Student: The target is an ADF-H domain-containing protein from Pentapetalae.

Target sequence: MANASSGMAVNDECKLKFLELKAKRNYRYIVFKIENQEVVLEKLGGPEETYDDFSACLPADECRYAVFDFDFTTAENCQKSKIVFIGWSPEVSKVRHKMVYASTKDRFKRELDGIQVELQATDASEMSLDLIKARAV

Starting minibinder: NLASRLKAFLFQQFLEIIRKHTGREGAGDQEADDAYDDDEEGEAAEEAGSKALELWRMMIFLDRQ

Computed backbone of the complex, before any changes:
Amino acid sequence: MANASSGMAVNDECKLKFLELKAKRNYRYIVFKIENQEVVLEKLGGPEETYDDFSACLPADECRYAVFDFDFTTAENCQKSKIVFIGWSPEVSKVRHKMVYASTKDRFKRELDGIQVELQATDASEMSLDLIKARAV
Amino acid sequence: NLASRLKAFLFQQFLEIIRKHTGREGAGDQEADDAYDDDEEGEAAEEAGSKALELWRMMIFLDRQ
Repeated sequence: MANASSGMAVNDECKLKFLELKAKRNYRYIVFKIENQEVVLEKLGGPEETYDDFSACLPADECRYAVFDFDFTTAENCQKSKIVFIGWSPEVSKVRHKMVYASTKDRFKRELDGIQVELQATDASEMSLDLIKARAV
Repeated sequence: NLASRLKAFLFQQFLEIIRKHTGREGAGDQEADDAYDDDEEGEAAEEAGSKALELWRMMIFLDRQ
């Protein structure tokens, strides 16, 4: 089987914190990075943080992966949430990093069961709340 | 599946660009992180960078399907 993976491993803490978010909803977001040929946890956002706080965590010139817990209320006043996976590859980031993140993504996502919405963003407009709502099923 | 095979192919083409740009022969898969440096300047570096970016855009297109 030819795998586009760059040979990156996934640190166990990534899966553990994602499972914690999924079960307890105790993080608004989690940011991951690839470091030393491994996907690692970089930051945990508390439930009181906002989308704007999350967006501000993503560096303007480096790639990241992230998950965001998008909570919303329907017109029928029902509380719902969607777990959103975001691949962040800003235009000014290094091409080798763009390719490493793109090629590692499917392997990393296999550790994150329960992603409901996936976005690939090169700037903030490609991960806006409006776009997230439109992609929600 | 086809999409996974196409992504593997695109990544291998990217590694080939890295190998040719650096002048290294027999480069392995792991050298993608070490071999290409966006800080290089010049016409050859711009051409290699432009080609690599095209491969990445194709990779993103496949992910969005």

All structures and effects on binding here are a prediction model's presumably reasonable guesses, not measurements.

What does glutamate in place of the binder's Asp38 do?

Tutor: Asp38 sits in a loop and has no steady contact with the target. The mutant ranks about the same, so the starting design remains the current lead. Glutamate keeps the charge and, despite its longer reach, finds no lasting partner either.

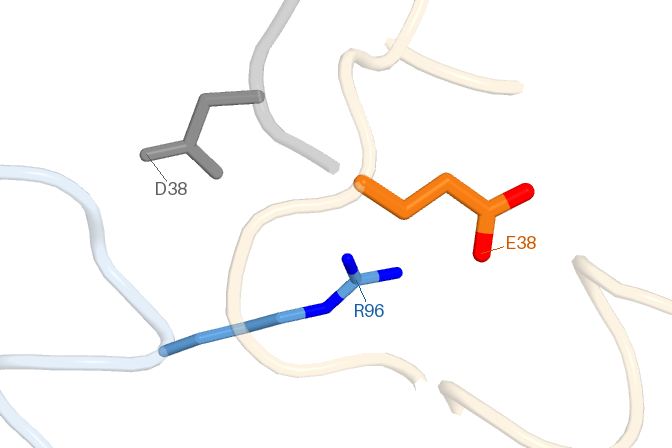
Glutamate in place of Asp38 near target Arg96, with the old binder overlaid on the new pose; old side chains are gray, new ones orange and target residues blue. Each close-up shows one of several predicted models, with close polar atoms joined by dashes; the text counts only contacts that most of the models share.

Student: What about valine in place of Phe14, with tryptophan in place of Asp63?

Tutor: Phe14, in helix 1, rests against target Arg96 and Met99. Asp63, in helix 3, forms a salt bridge with target Lys105, though it also lies near the like-charged Asp106. The pair is predicted to impair binding, and no reliable pose emerges. Losing the aromatic surface or the salt bridge could each be responsible.

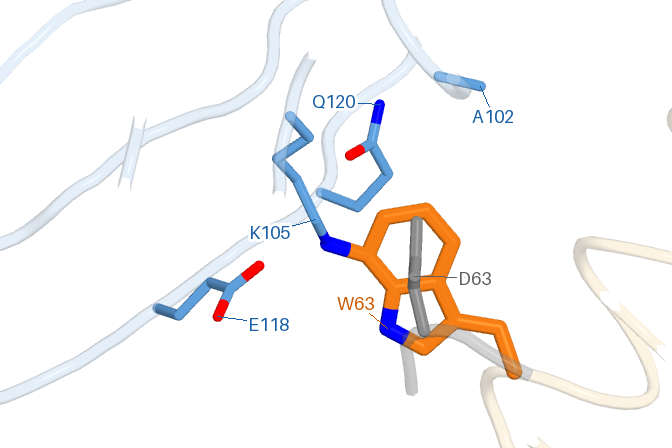
Tryptophan in place of Asp63, with target Ala102, Lys105, Glu118 and Gln120.

Student: And alanine in place of both Lys7 and Leu55?

Tutor: Lys7 in helix 1 pairs with target Asp106, while Leu55 in helix 3 only grazes target Met99. The calculation disfavors this mutant and cannot place it with confidence. The lost charge pair is a plausible cause, but the two mutations cannot be separated.

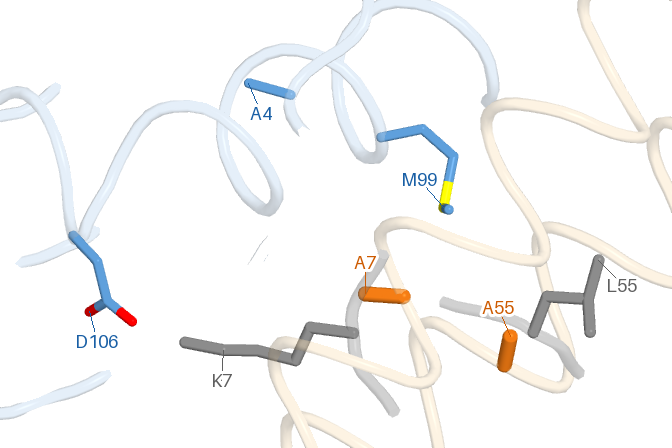
Alanine in place of Lys7 and Leu55, with target Ala4, Met99 and Asp106.

Student: What happens with just alanine in place of Asp63?

Tutor: This removes both the attraction to target Lys105 and the possible repulsion from target Asp106. It is expected to reduce affinity. The pose is uncertain, but since alanine adds no bulk and suits a helix, the salt bridge is probably worth more than the repulsion costs.

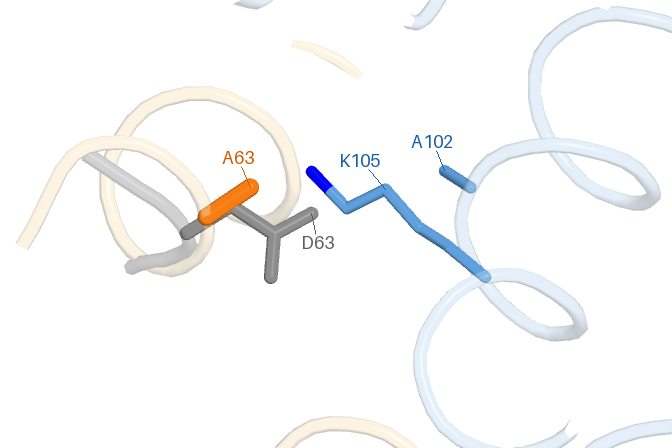
Alanine in place of Asp63, with target Ala102 and Lys105.

Student: How does valine in place of Ile17 fare?

Tutor: Ile17, in helix 1, makes no consistent contact with the target. Predicted binding is essentially unchanged, and the mutation is not kept. Valine also stays clear of the interface, and the loss of a contact between binder Met59 and target Ala102 appears tolerable.

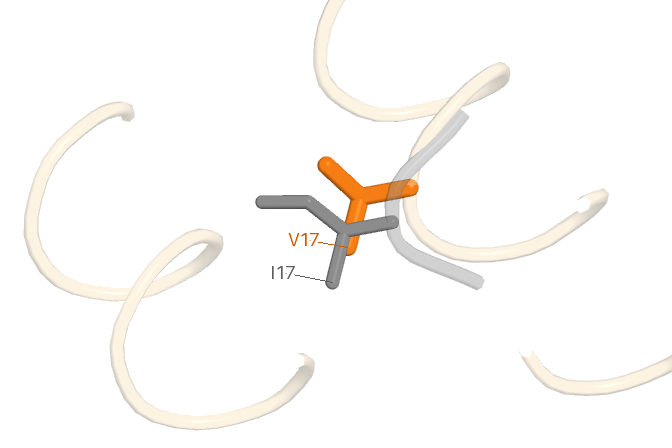
Valine in place of Ile17, with no target residue near enough to draw.

Student: Suppose proline goes in place of both Asp37 and Leu53?

Tutor: Asp37 in the loop brushes target Lys94, and Leu53 in helix 3 lies against target Val95 and Lys98. The mutant ranks level with the current lead, which stays. The binder shifts: Pro53 only skims Val95 and Trp56 leaves target Thr122, but Pro37 makes a backbone hydrogen bond to target Arg96. Binder Phe11, Phe14 and Glu43 gain contacts with target Val100, Val95 and Lys94, respectively, which may offset the lost packing and proline's usual cost in a helix.

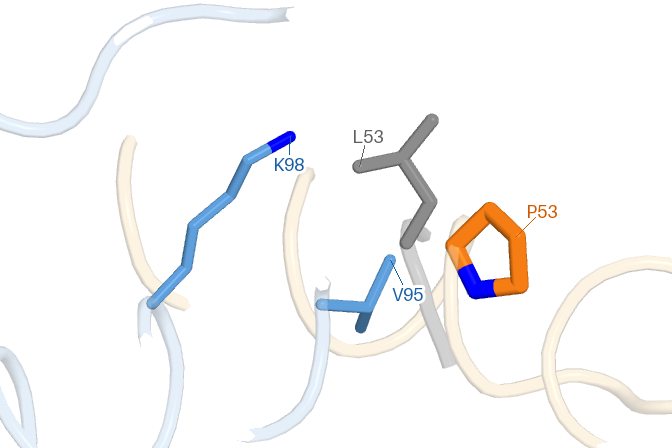
Proline in place of Leu53, with target Val95 and Lys98.

Student: What of asparagine in place of Phe14, with isoleucine in place of Asp38?

Tutor: Phe14 covers target Arg96 and Met99, whereas Asp38 has no steady partner. This mutant ranks worse and yields no trustworthy pose. A small polar amide is probably a poor substitute for the ring, though the loop mutation may contribute.

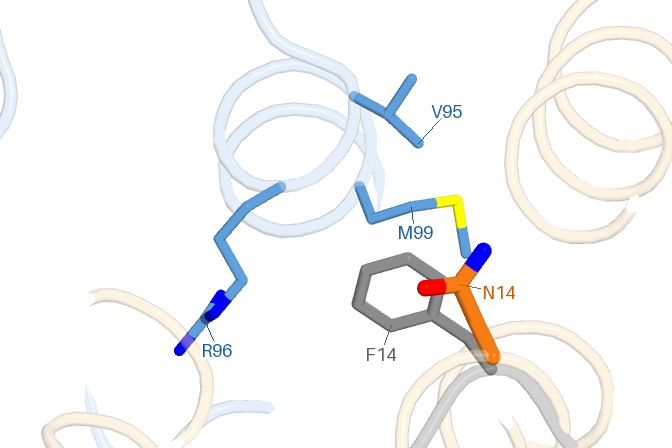
Asparagine in place of Phe14, with target Val95, Arg96 and Met99.

Student: And aspartate in place of Tyr36?

Tutor: This loop tyrosine lightly touches target Val95 and Arg96. The calculation shows no real preference, so the current lead stands. In a shifted pose, Asp36 forms a salt bridge with Arg96, but binder Arg24 also comes near that arginine. Attraction and repulsion may roughly cancel.

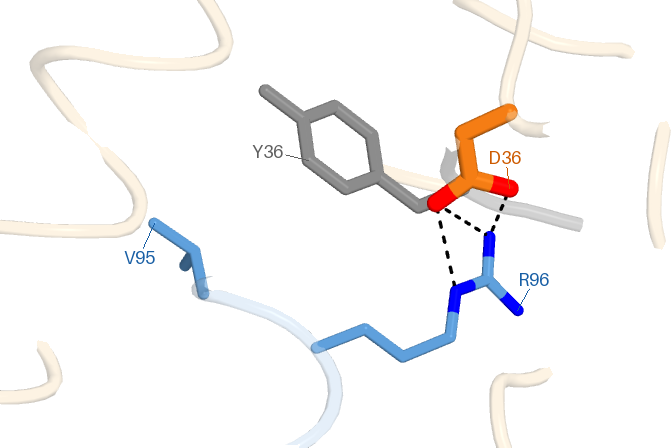
Aspartate in place of Tyr36, with target Val95 and Arg96.

Student: What does glutamine in place of Trp56 do?

Tutor: Trp56, in helix 3, nestles among target Ser89, Lys98, Met99 and Thr122. Replacing it is predicted to impair binding. There is no dependable pose to inspect, but a flexible polar side chain presumably cannot cover the surface that the broad indole ring does.

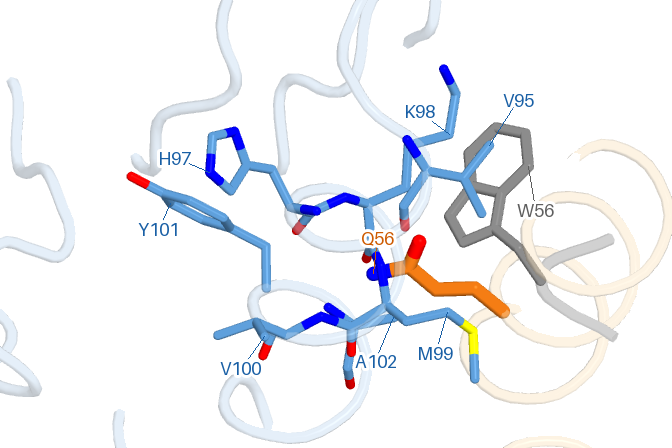
Glutamine in place of Trp56, overlaid on the earlier design's pose, with target residues Val95 through Ala102.

Student: How about arginine in place of Gly49?

Tutor: Gly49, in helix 3, is only just in contact with target Val95. The mutant ranks far better and becomes the current lead. Arg49 itself still only grazes Val95, but binder Asp39 gains a salt bridge with target Lys94, and Leu55 settles onto target Met99. The benefit may be indirect: arginine favors a helix much more than glycine does, and could steady this one.

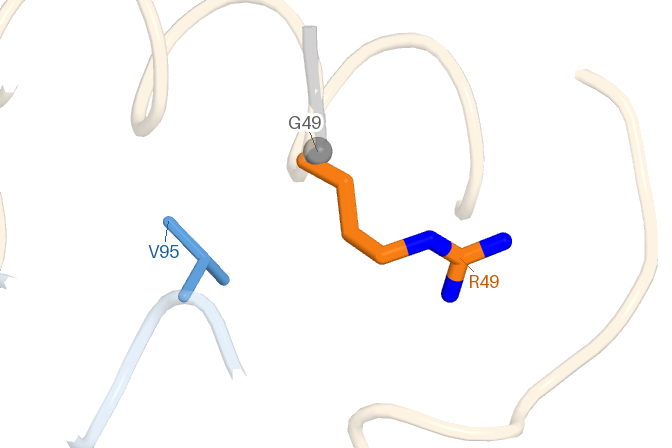
Arginine in place of Gly49, with target Val95.

Student: With Arg49 carried forward, what about tyrosine in place of Phe11?

Tutor: In the current lead, Phe11 of helix 1 contacts target Ser5, Ser6, Met99, Val100 and Ser103. Expected affinity hardly moves, so phenylalanine stays. Tyrosine retains Ser6, Met99 and Ser103, while binder Gln30 picks up target Gln37. Either aromatic ring seems to serve.

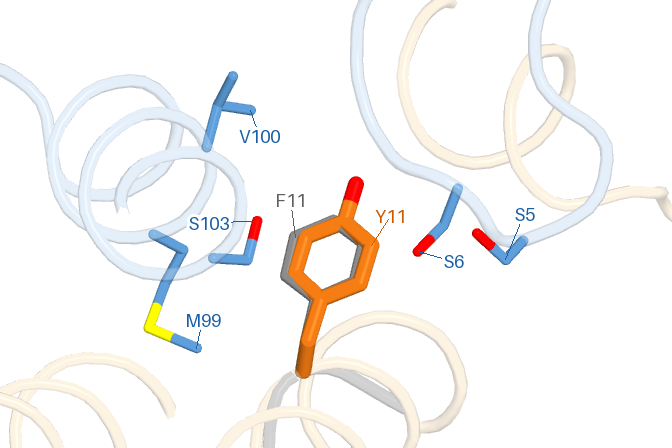
Tyrosine in place of Phe11, with target Ser5, Ser6, Met99, Val100 and Ser103.

Student: And serine in place of Phe11, with tryptophan in place of Leu55?

Tutor: Phe11 covers that same patch, and Leu55 leans on target Met99. The calculation strongly disfavors the combination. Ser11 scarcely reaches Met99 and Ser103, and Trp55 has no stable target contact. Some contacts appear elsewhere, but binder Ala52 loses target Val95. Both mutations strip packing from Met99, which probably matters, although neither can be blamed alone.

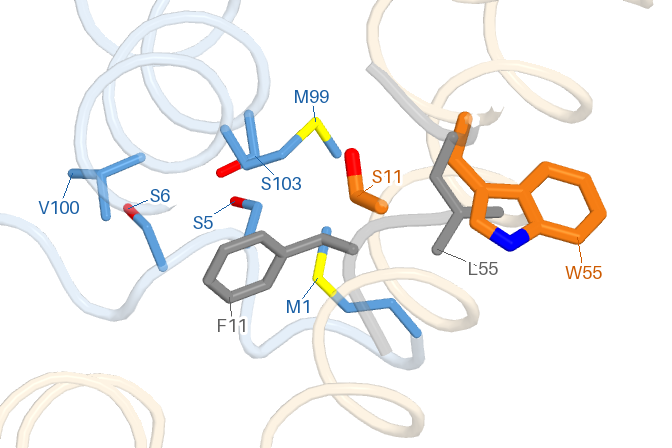
Serine in place of Phe11 and tryptophan in place of Leu55, with target residues including Ser6, Met99, Val100 and Ser103.

Student: What happens with tryptophan in place of Asp38?

Tutor: In the current lead, Asp38 lies against target Lys94. The mutation is expected to reduce affinity. Trp38 rests on target Arg96 instead, and binder Asp33 loses its packing there, although Asp34 gains a salt bridge to it. Given that glutamate is tolerated in the starting design, an acid may suit this basic patch better than a bulky hydrophobic group.

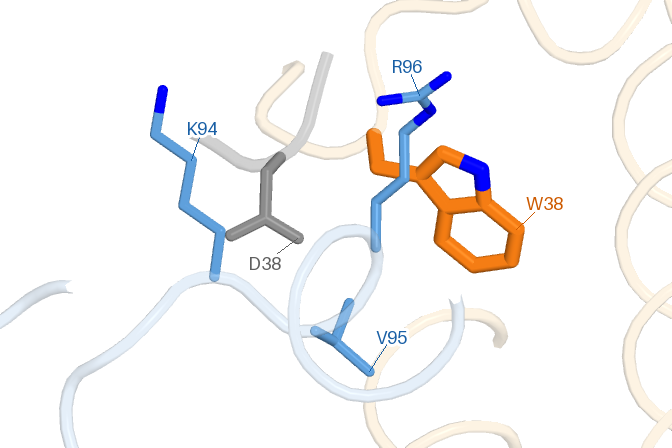
Tryptophan in place of Asp38, with target Lys94, Val95 and Arg96.

Student: What about phenylalanine in place of Tyr36?

Tutor: Tyr36 now sits against target Arg96. Without its hydroxyl, the design ranks worse. Phe36 contacts target Val95 and makes a backbone hydrogen bond to Arg96, while binder Asp33 again loses its packing on that arginine. Since aspartate is tolerated here in the starting design, a polar group may help, but the contacts give no clear explanation.

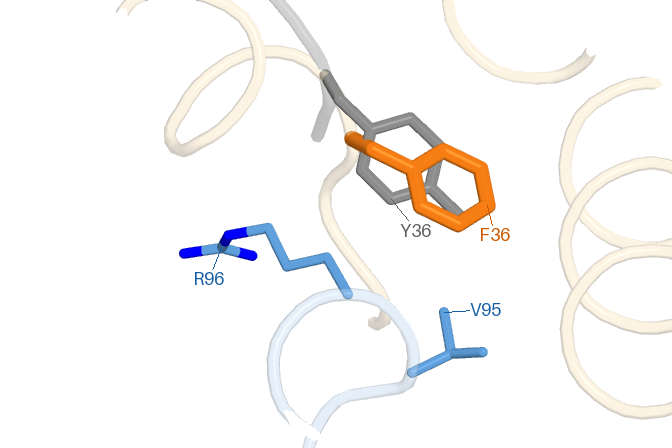
Phenylalanine in place of Tyr36, with target Val95 and Arg96.

Student: And leucine in place of Ser4, with isoleucine in place of Asp33?

Tutor: Ser4, in helix 1, hydrogen-bonds to target Asp106. Asp33, in helix 2, engages target Arg96 through packing, a salt bridge and a backbone hydrogen bond. Together the mutations are predicted to improve binding greatly, making this the current lead.

Leu4 lies against Asp106. Ile33 gives up the salt bridge, keeps the other Arg96 contacts and reaches target Val100. Binder Lys7 gains a hydrogen bond to the backbone of target Ala102, though it nears the like-charged Lys105, and Gln30 meets target Gln37. Added nonpolar packing may outweigh the lost polar interactions, but each mutation's share is unknown.

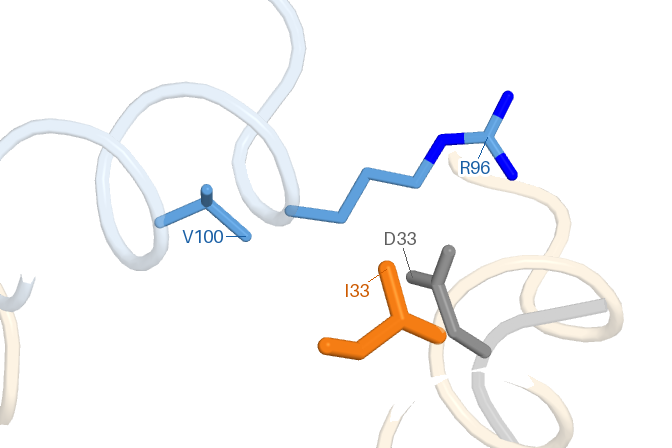
Isoleucine in place of Asp33, with target Arg96 and Val100.

Student: On that lead, what does glutamine in place of Leu6 do, with alanine in place of Phe14?

Tutor: Both are in helix 1, where Leu6 has no regular target partner and Phe14 rests on target Arg96 and Met99. The mutant ranks far worse. Gln6 stays out of contact, and Ala14 keeps only Met99. Binder Leu15 also reaches Met99, but Ile33 and Lys7 lose their hydrogen bonds to target Arg96 and Ala102, and Phe11 leaves target Ser6. Every mutant lacking Phe14 is disfavored, which suggests the ring matters, although each carries a second mutation.

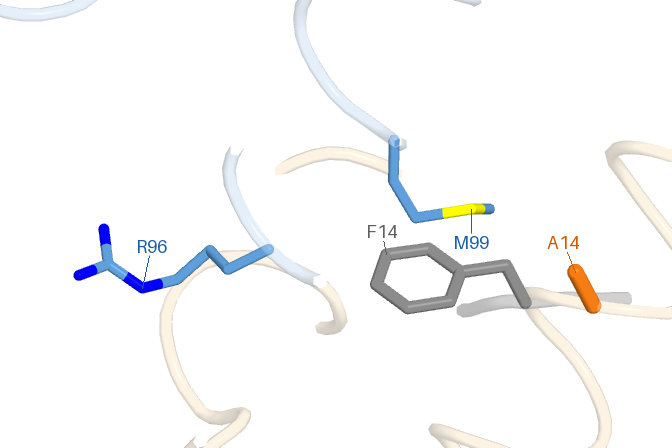
Alanine in place of Phe14, with target Arg96 and Met99.

Student: Which design ranks best overall?

Tutor: The one with leucine in place of Ser4, isoleucine in place of Asp33 and arginine in place of Gly49. It ranks far better than the start, and its interface is predicted with confidence.

Its sequence: NLALRLKAFLFQQFLEIIRKHTGREGAGDQEAIDAYDDDEEGEAAEEARSKALELWRMMIFLDRQ

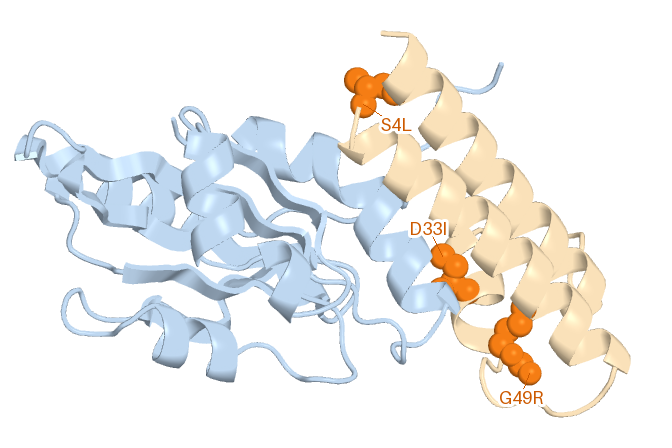
The whole final complex, with the target pale blue, the binder pale orange and side chains that differ from the start as orange spheres.

Student: So what does this target want from a binder?

Tutor: The predictions favor broad nonpolar cover of the target helix around Val95, Met99 and Val100. The binder supplies aromatic rings at positions 11, 14 and 56, supported by Ile33, Leu55 and Met59. Trp56 has the most direct evidence, and position 11 accepts phenylalanine or tyrosine.

Around that core, they favor complementary charges. Binder Lys7, Arg57 and Arg64 pair with target Asp106, Glu91 and Glu126, while binder Asp38, Asp39 and Asp63 pair with target Arg96, Lys94 and Lys105. They also prefer arginine to glycine at position 49, perhaps for helix stability, and favor Leu4 together with Ile33.

The calculations argue against trading the core rings for small or polar side chains, removing the acid at position 63, putting tryptophan at position 38, or replacing Tyr36 with phenylalanine.